A phenylalanine, the only aromatic residue of the site, stood out among many aspartates and glutamates on the target, a putative beta-lactamase-inhibitor-like PepSY-like domain-containing protein from Bacteroidota.

Target sequence: MKKLTWLAAVLMTGSALTFMACDKDDPIETTTSYAELPQAGKKMIETHFGVNTVASVTRKNNADTDGSLYEVRLTSGIEIDLDKDGNWTDIDGNNQKLPDALIPSPILSYVTKQYPAPLFIEGIDKEPYGYQIDLSNELDLKFNTEGAFIGLDD

Starting 90-residue minibinder: ESIIELAEKVENFLFSLERKARNMPRPPKKMIRRIARKFNRIASELEERAEEGDEDAAEILEILEEEYEDFLEKGEVKLSRIREVLERLQ

In silico complex, binder last:
Amino acid sequence: MKKLTWLAAVLMTGSALTFMACDKDDPIETTTSYAELPQAGKKMIETHFGVNTVASVTRKNNADTDGSLYEVRLTSGIEIDLDKDGNWTDIDGNNQKLPDALIPSPILSYVTKQYPAPLFIEGIDKEPYGYQIDLSNELDLKFNTEGAFIGLDD
Amino acid sequence: ESIIELAEKVENFLFSLERKARNMPRPPKKMIRRIARKFNRIASELEERAEEGDEDAAEILEILEEEYEDFLEKGEVKLSRIREVLERLQ
């Protein structure tokens, strides 16, 4: 079995990917605190995930192309990317079900009908075309800005 | 999870990588990190099954690892091998 090999490759992949980070355009990331998050981001996290659920916050010196400025890691292992105003751009459930309230209603209705339990939504990304939904079986679903399904691939 | 369901999950994961490779010659750093987390979860489950003697899990794991490495190194992903395994299992 290659478990030791891919664990070593994962560690080396992290290093290998970061050797490309000699690129001057890569954002500098610093650990910061929950207190530094925009108030809207704090409220969203507390509403959907509860108080005292944040394990760490990383701030970038410049926003990513999707506008993401903060990376929040919850104690559960869920990761949330926030823009400068505290609005989420990306939520990675890390194989955990996301609260239904985070999912736009037409998307939630489509997914629950077409991909019923035991499947669940584990991720949501805001994209230029609308939204990408990640399911627990690793399917990626694409929806437009109105929440209509547009496909598995394009 | 059955071995068929794991094979389907690997196909779905690799299909997602293949689309990203076609559409993004240089994926963002956070996307690569997220892909690595998904890979590690799936690979760990297959490794556990293979250590218990499941030869199909060992074969699926080898496919997953090789295609993931090709994605990282060359931006290439092929789906033929996992699809052949799925056909055999069904």

All structures and effects on binding were computed, and are plausible estimates rather than measurements. Each mutant of the binder was compared with its parent, the best design at that point, and its mutations were discarded unless stated otherwise.

Assuming the binder acquired F13D and R33Q, the complex was predicted to be far less stable. Binder F13, on helix 1, had only grazed target E138, whereas R33, on helix 2, had formed salt bridges with target E71 and E79. The mutant could not be placed reliably. Both mutations made the binder more negative, which probably suited this acidic surface poorly.

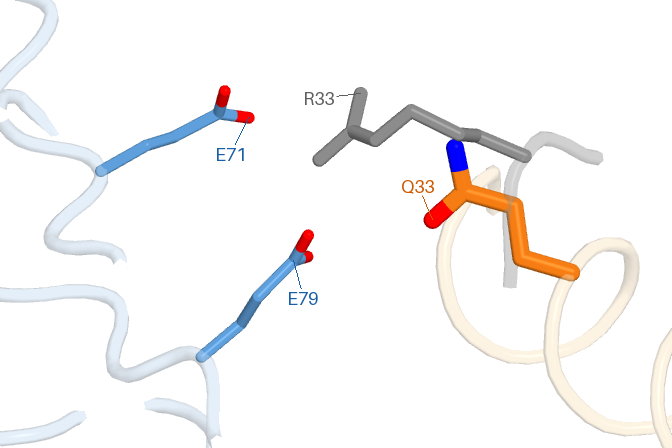
R33Q laid onto the parent's pose, with the old side chain gray, the new one orange and target E71 and E79 blue. Throughout, dashed lines are the polar contacts of just the one model drawn; the text goes by what most predictions agree on, which may be fewer bonds.

R34K, K38F and R41N were evaluated together, and the prediction was strongly unfavorable. On helix 2, R34 had paired with target D90, D92, D125 and D134, while K38 and R41 had both reached target E122 and E138. No dependable arrangement of the complex emerged, and the loss could not be assigned to any one mutation.

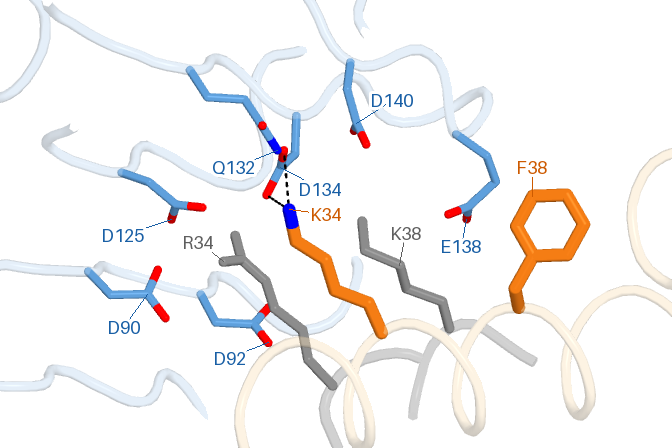
R34K and K38F with target residues including D90, D92, D125, D134 and E138.

Binding after R34Y and A58Y was predicted to be much weaker. Binder Y34 hydrogen-bonded to target D134 and D140 in place of the arginine's salt bridges, and Y58, on helix 3, merely brushed target M1. A neutral hydroxyl was presumably a poor substitute for a positive charge among clustered carboxylates.

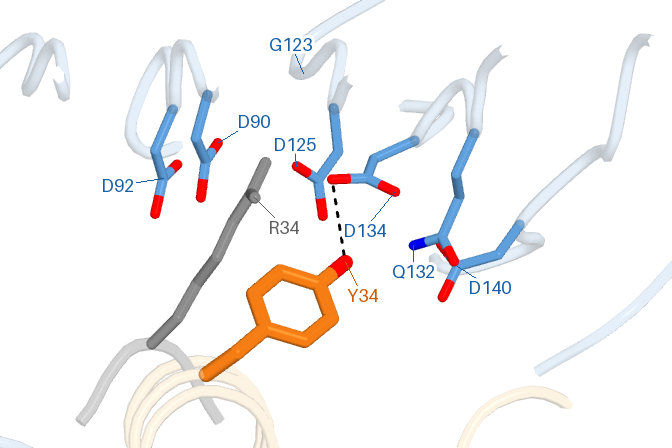
R34Y with target residues including D90, D92, D134 and D140.

With R34H and E51Y, the complex was expected to be less stable. Binder H34 rested against target D90 and D92 without salt bridges, and the binder shifted. Position 51, on helix 2, made no lasting contact in either form, so the short, largely uncharged histidine was the likelier cause.

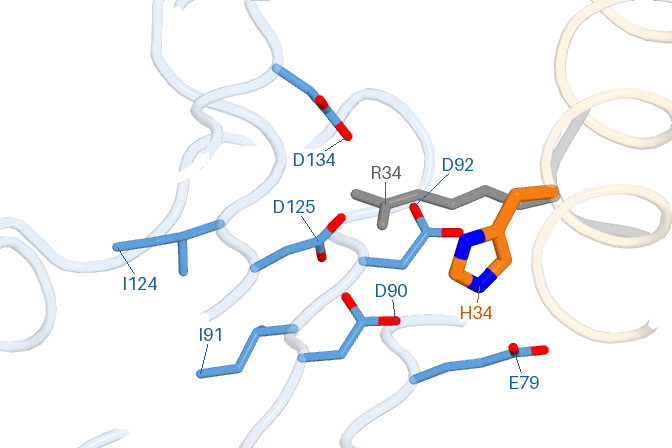
R34H with target residues including D90, D92, D125 and D134.

K9I, I32R and E52K were assessed as a set, and the computed effect was favorable. On helix 2, I32 had leaned on target L17, whereas R32 lay against target M20 and formed a salt bridge with target D26 in a shifted pose. Arginine may have suited this spot by offering both an aliphatic stem and a charged tip. Binder I9, on helix 1, kept the contact with target N137 but not E138, and position 52 stayed outside the interface. All three mutations entered the new parent, their separate contributions unresolved.

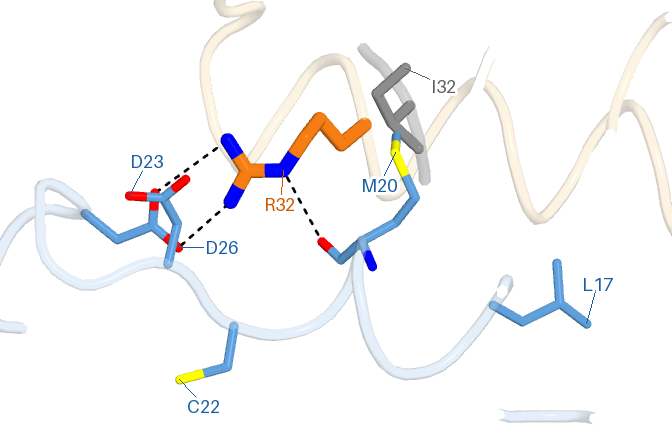
I32R with target L17, M20, C22, D23 and D26.

Modelled binding after I9K and R41K was weaker. The reversion at position 9 restored a contact with target E138, but K41 lost the arginine's salt bridge to that glutamate and hydrogen-bonded to target N95. Binder K38 also exchanged target E122 for D134 and D140. Lysine's shorter reach at position 41 may have mattered, although the reversion could have contributed.

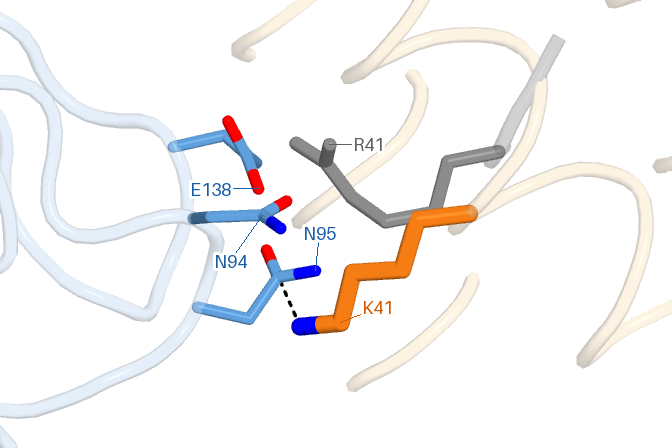
R41K with target N94, N95 and E138.

Once the binder carried R33L and R37E, the predicted complex was less stable. Binder R33 had paired with target E71 and E79, and R37 with target E79 and D92. In the altered pose, L33 lay against target M20 and E37 scarcely reached target N94. Removing both positive charges and adding a carboxylate probably turned local attraction into repulsion.

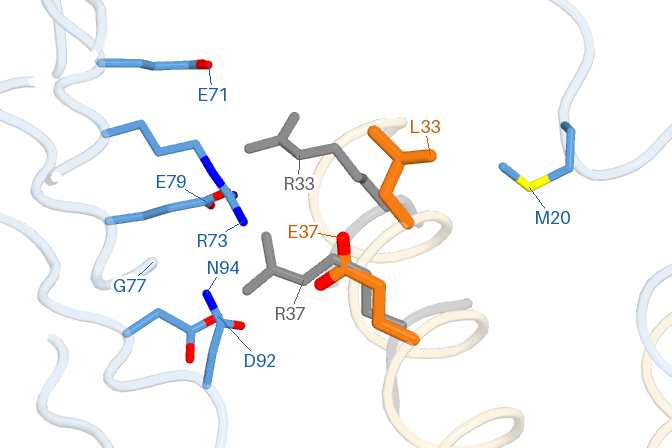
R37E and R33L with target residues including M20, E71, E79, D92 and N94.

E1Q and F15H were evaluated for their effect on binding, and the prediction was favorable. The binder's N-terminal residue made no persistent contact before or after. On helix 1, F15 had skimmed target D153, and H15 skimmed target D154. These contacts did not explain the gain, although one fewer negative charge and a more polar ring near aspartates might have helped. Both mutations were carried forward.

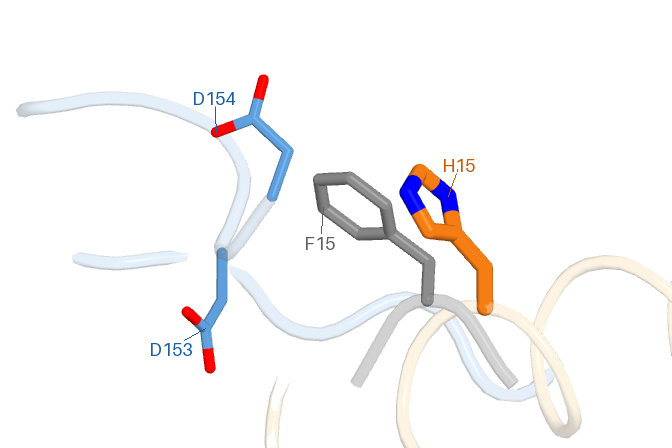
F15H with target D153 and D154.

Binding after H15F, N23I and S44E was computed to be weaker. The restored F15 sat against target D154, and binder R19 lost its hydrogen bond to the backbone of target D153. Loop position 23 remained uninvolved, while S44E, on helix 2, removed a marginal contact with target K3. The result fitted a preference for histidine at position 15 without isolating it.

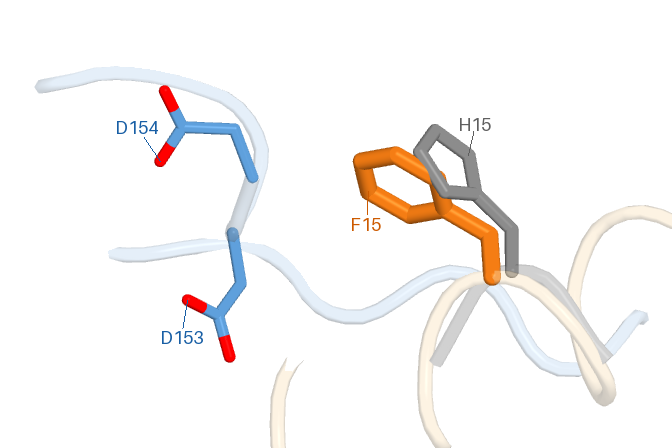
H15F with target D153 and D154.

Assuming the binder took on I42L and E65D, the complex was predicted to be about as stable as before. Binder I42, on helix 2, had rested on target E138, and E65, on helix 3, had lightly touched target K3 and W6. Neither replacement held a contact, which suggested that these interactions contributed little. The parent was retained.

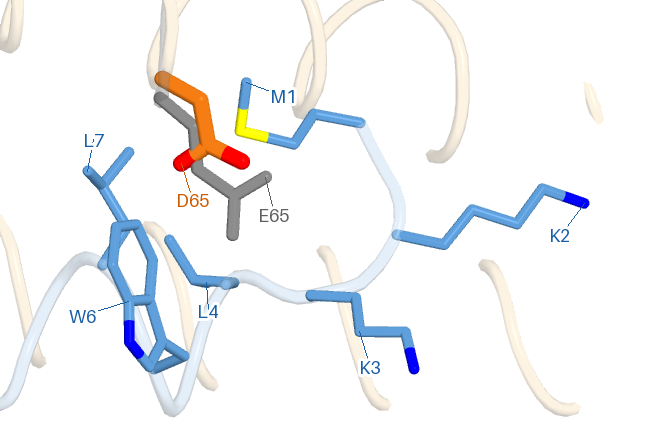
E65D with target residues including K3 and W6.

P27D and S44E were examined together, and the modelled effect was favorable. In the loop before helix 2, P27 had lain against target F19 and M20. Binder D27 instead formed a salt bridge with target K60, despite approaching the like charges of target E29, D64 and E71. Binder M24 now met target F19, and binder R26 moved from target D23 to D66. Because E44 made no stable contact, the rearranged loop contacts were the more plausible source of the gain. Both mutations passed into the parent.

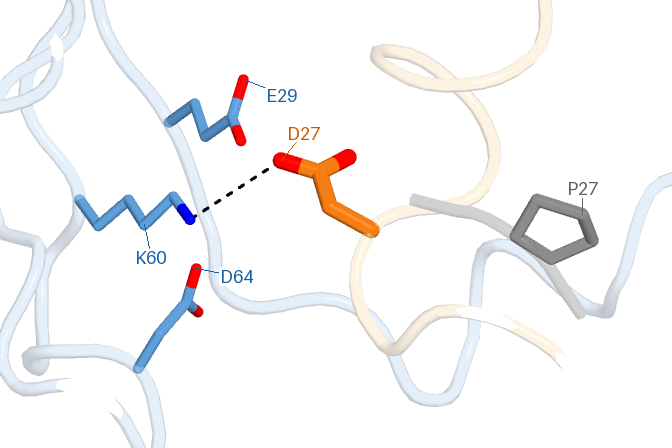
P27D, with the old binder laid onto the new pose, beside target E29, K60 and D64.

Predicted binding after R33W, R34L and F71W was far weaker. In this parent, R33 had paired with target E71 and E79, and R34 with target E79, D81, D90 and D92, while F71, on helix 3, had contacted target F19. The mutant had no credible binding mode, probably because hydrophobic side chains could not compensate the acidic strands.

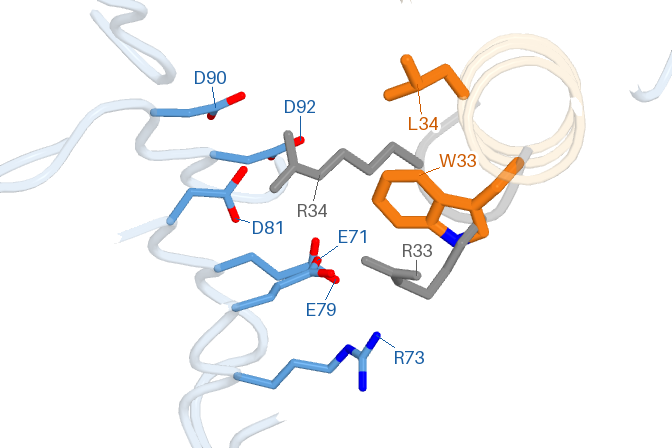
R33W and R34L laid onto the parent's pose, with target E71, R73, E79, D81, D90 and D92.

With S16Y, R26K and R33I, the complex was expected to be much less stable. Position 16, on helix 1, still only grazed target D140, and K26 kept the salt bridge to target D66 while adding one to target D125. Binder I33, however, lost the links to target E71 and E79, and neighboring K30 and R34 lost target D90 and D81, respectively. Removal of R33 therefore seemed the main liability.

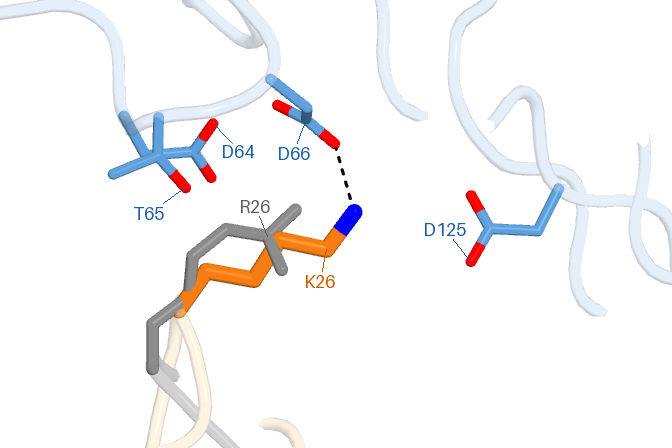
R26K with target D64, T65, D66 and D125.

R34S and K74W were evaluated, and the prediction was unfavorable. Binder S34 hardly reached target D92, apparently being too short and lacking the charge to replace the arginine's salt bridges. The binder shifted, and position 74, on helix 3, traded a faint contact with target F19 for packing against target K3.

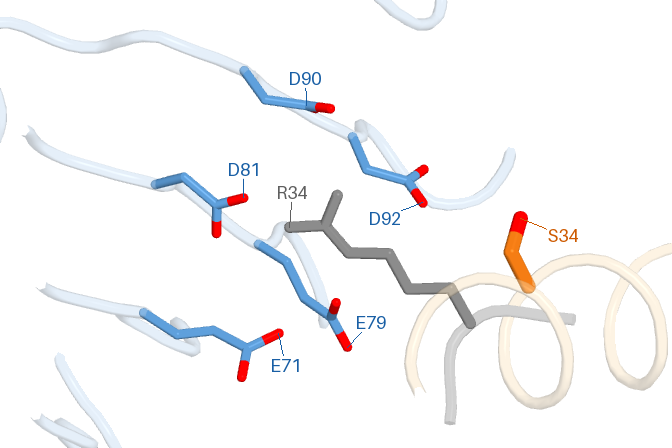
R34S with target E71, E79, D81, D90 and D92.

Binding after R34K and E73R was modelled as weaker. In a displaced pose, K34 paired with target D90 and D125 but lacked the salt bridges to target E79, D81 and D92. Binder position 73, on helix 3, lost light contacts with target A16, T18 and F19. Charge alone thus seemed insufficient at position 34, where arginine's broad guanidinium could span neighboring carboxylates, although E73R may have shared in the loss.

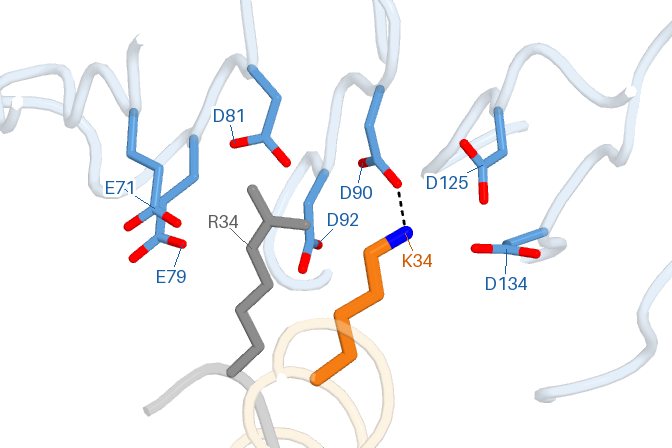
R34K with target residues including E79, D81, D90, D92 and D125.

Assuming the binder acquired I9L, R37Y and I42V, the computed complex was far less stable. Binder Y37 still touched target N94 but lost the salt bridge to target E79 and the hydrogen bond to the backbone of target G77. Binder L9 added a contact with target E138, and V42 gave up a marginal one. The aliphatic exchanges were conservative, which pointed to R37Y as the probable cause.

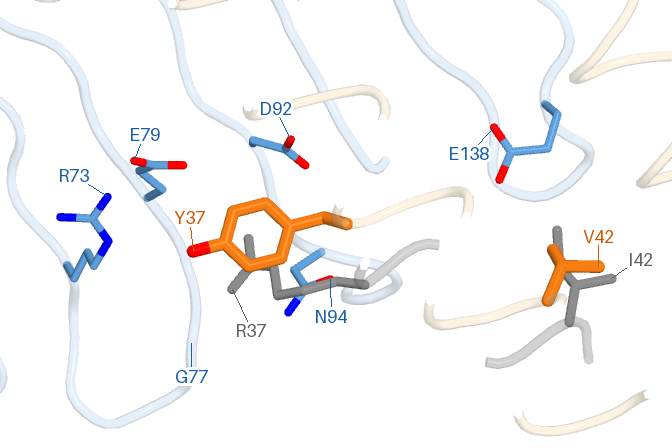
R37Y and I42V with target residues including G77, E79, N94 and E138.

N12T and K38F were assessed, and the predicted effect was strongly unfavorable. On helix 1, N12 had hydrogen-bonded to the backbone of target N137 and lain against target E138 and L139, while binder K38 had paired with target E122 and E138. The mutant could not be positioned with confidence, perhaps because both helices lost their hold on the same segment.

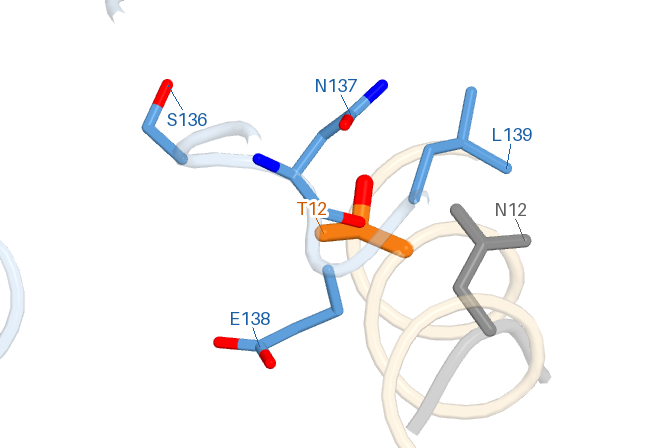
N12T laid onto the parent's pose, with target S136, N137, E138 and L139.

Binding after R34F and F71L was expected to be much weaker. Phenylalanine could not reproduce the salt bridges of R34 to target E79, D81, D90 and D92, and F71L removed the ring that had met target F19. No trustworthy pose was obtained, but the result agreed with the other replacements of R34.

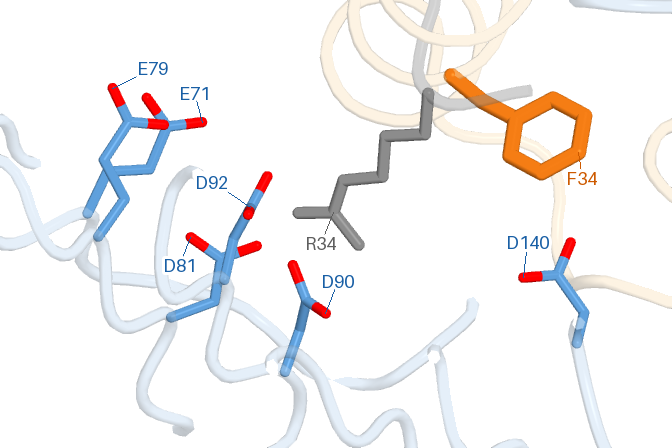
R34F with target residues including E79, D81, D90 and D92.

The best design carried E1Q, K9I, F15H, P27D, I32R, S44E and E52K, and was predicted to bind far better than the starting design.

Final sequence: QSIIELAEIVENFLHSLERKARNMPRDPKKMRRRIARKFNRIAEELEERAEKGDEDAAEILEILEEEYEDFLEKGEVKLSRIREVLERLQ

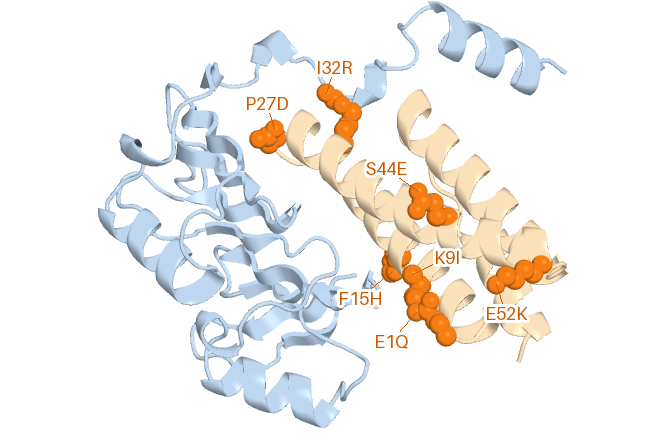
The final complex, with the target pale blue, the binder pale orange and side chains that differ from the start as orange spheres.

Overall, the predictions favored a basic helix laid against the target's acidic strands. Arginines at binder positions 33, 34 and 37 together engaged target E71, E79, D81, D90 and D92, supported by binder K30, while K38 and R41 extended the charged face to target E122 and E138. Every mutant that replaced R33, R34, R37, K38 or R41 fared worse, although always alongside other mutations. The predictions thus argued against neutral, aromatic or acidic replacements on this face, and even against lysine at positions 34 and 41.

Around this core, the favored design offered polar side chains on helix 1, with N12 at the backbone of target N137, and H15 and R19 near the target's acidic C terminus. It covered target F19 and M20 with nonpolar M24, F71 and L72 and the long side chain of R32, and matched the loop charges R26 and D27 to target D66 and K60. A new carboxylate at the interface appeared acceptable where the target supplied a positive partner.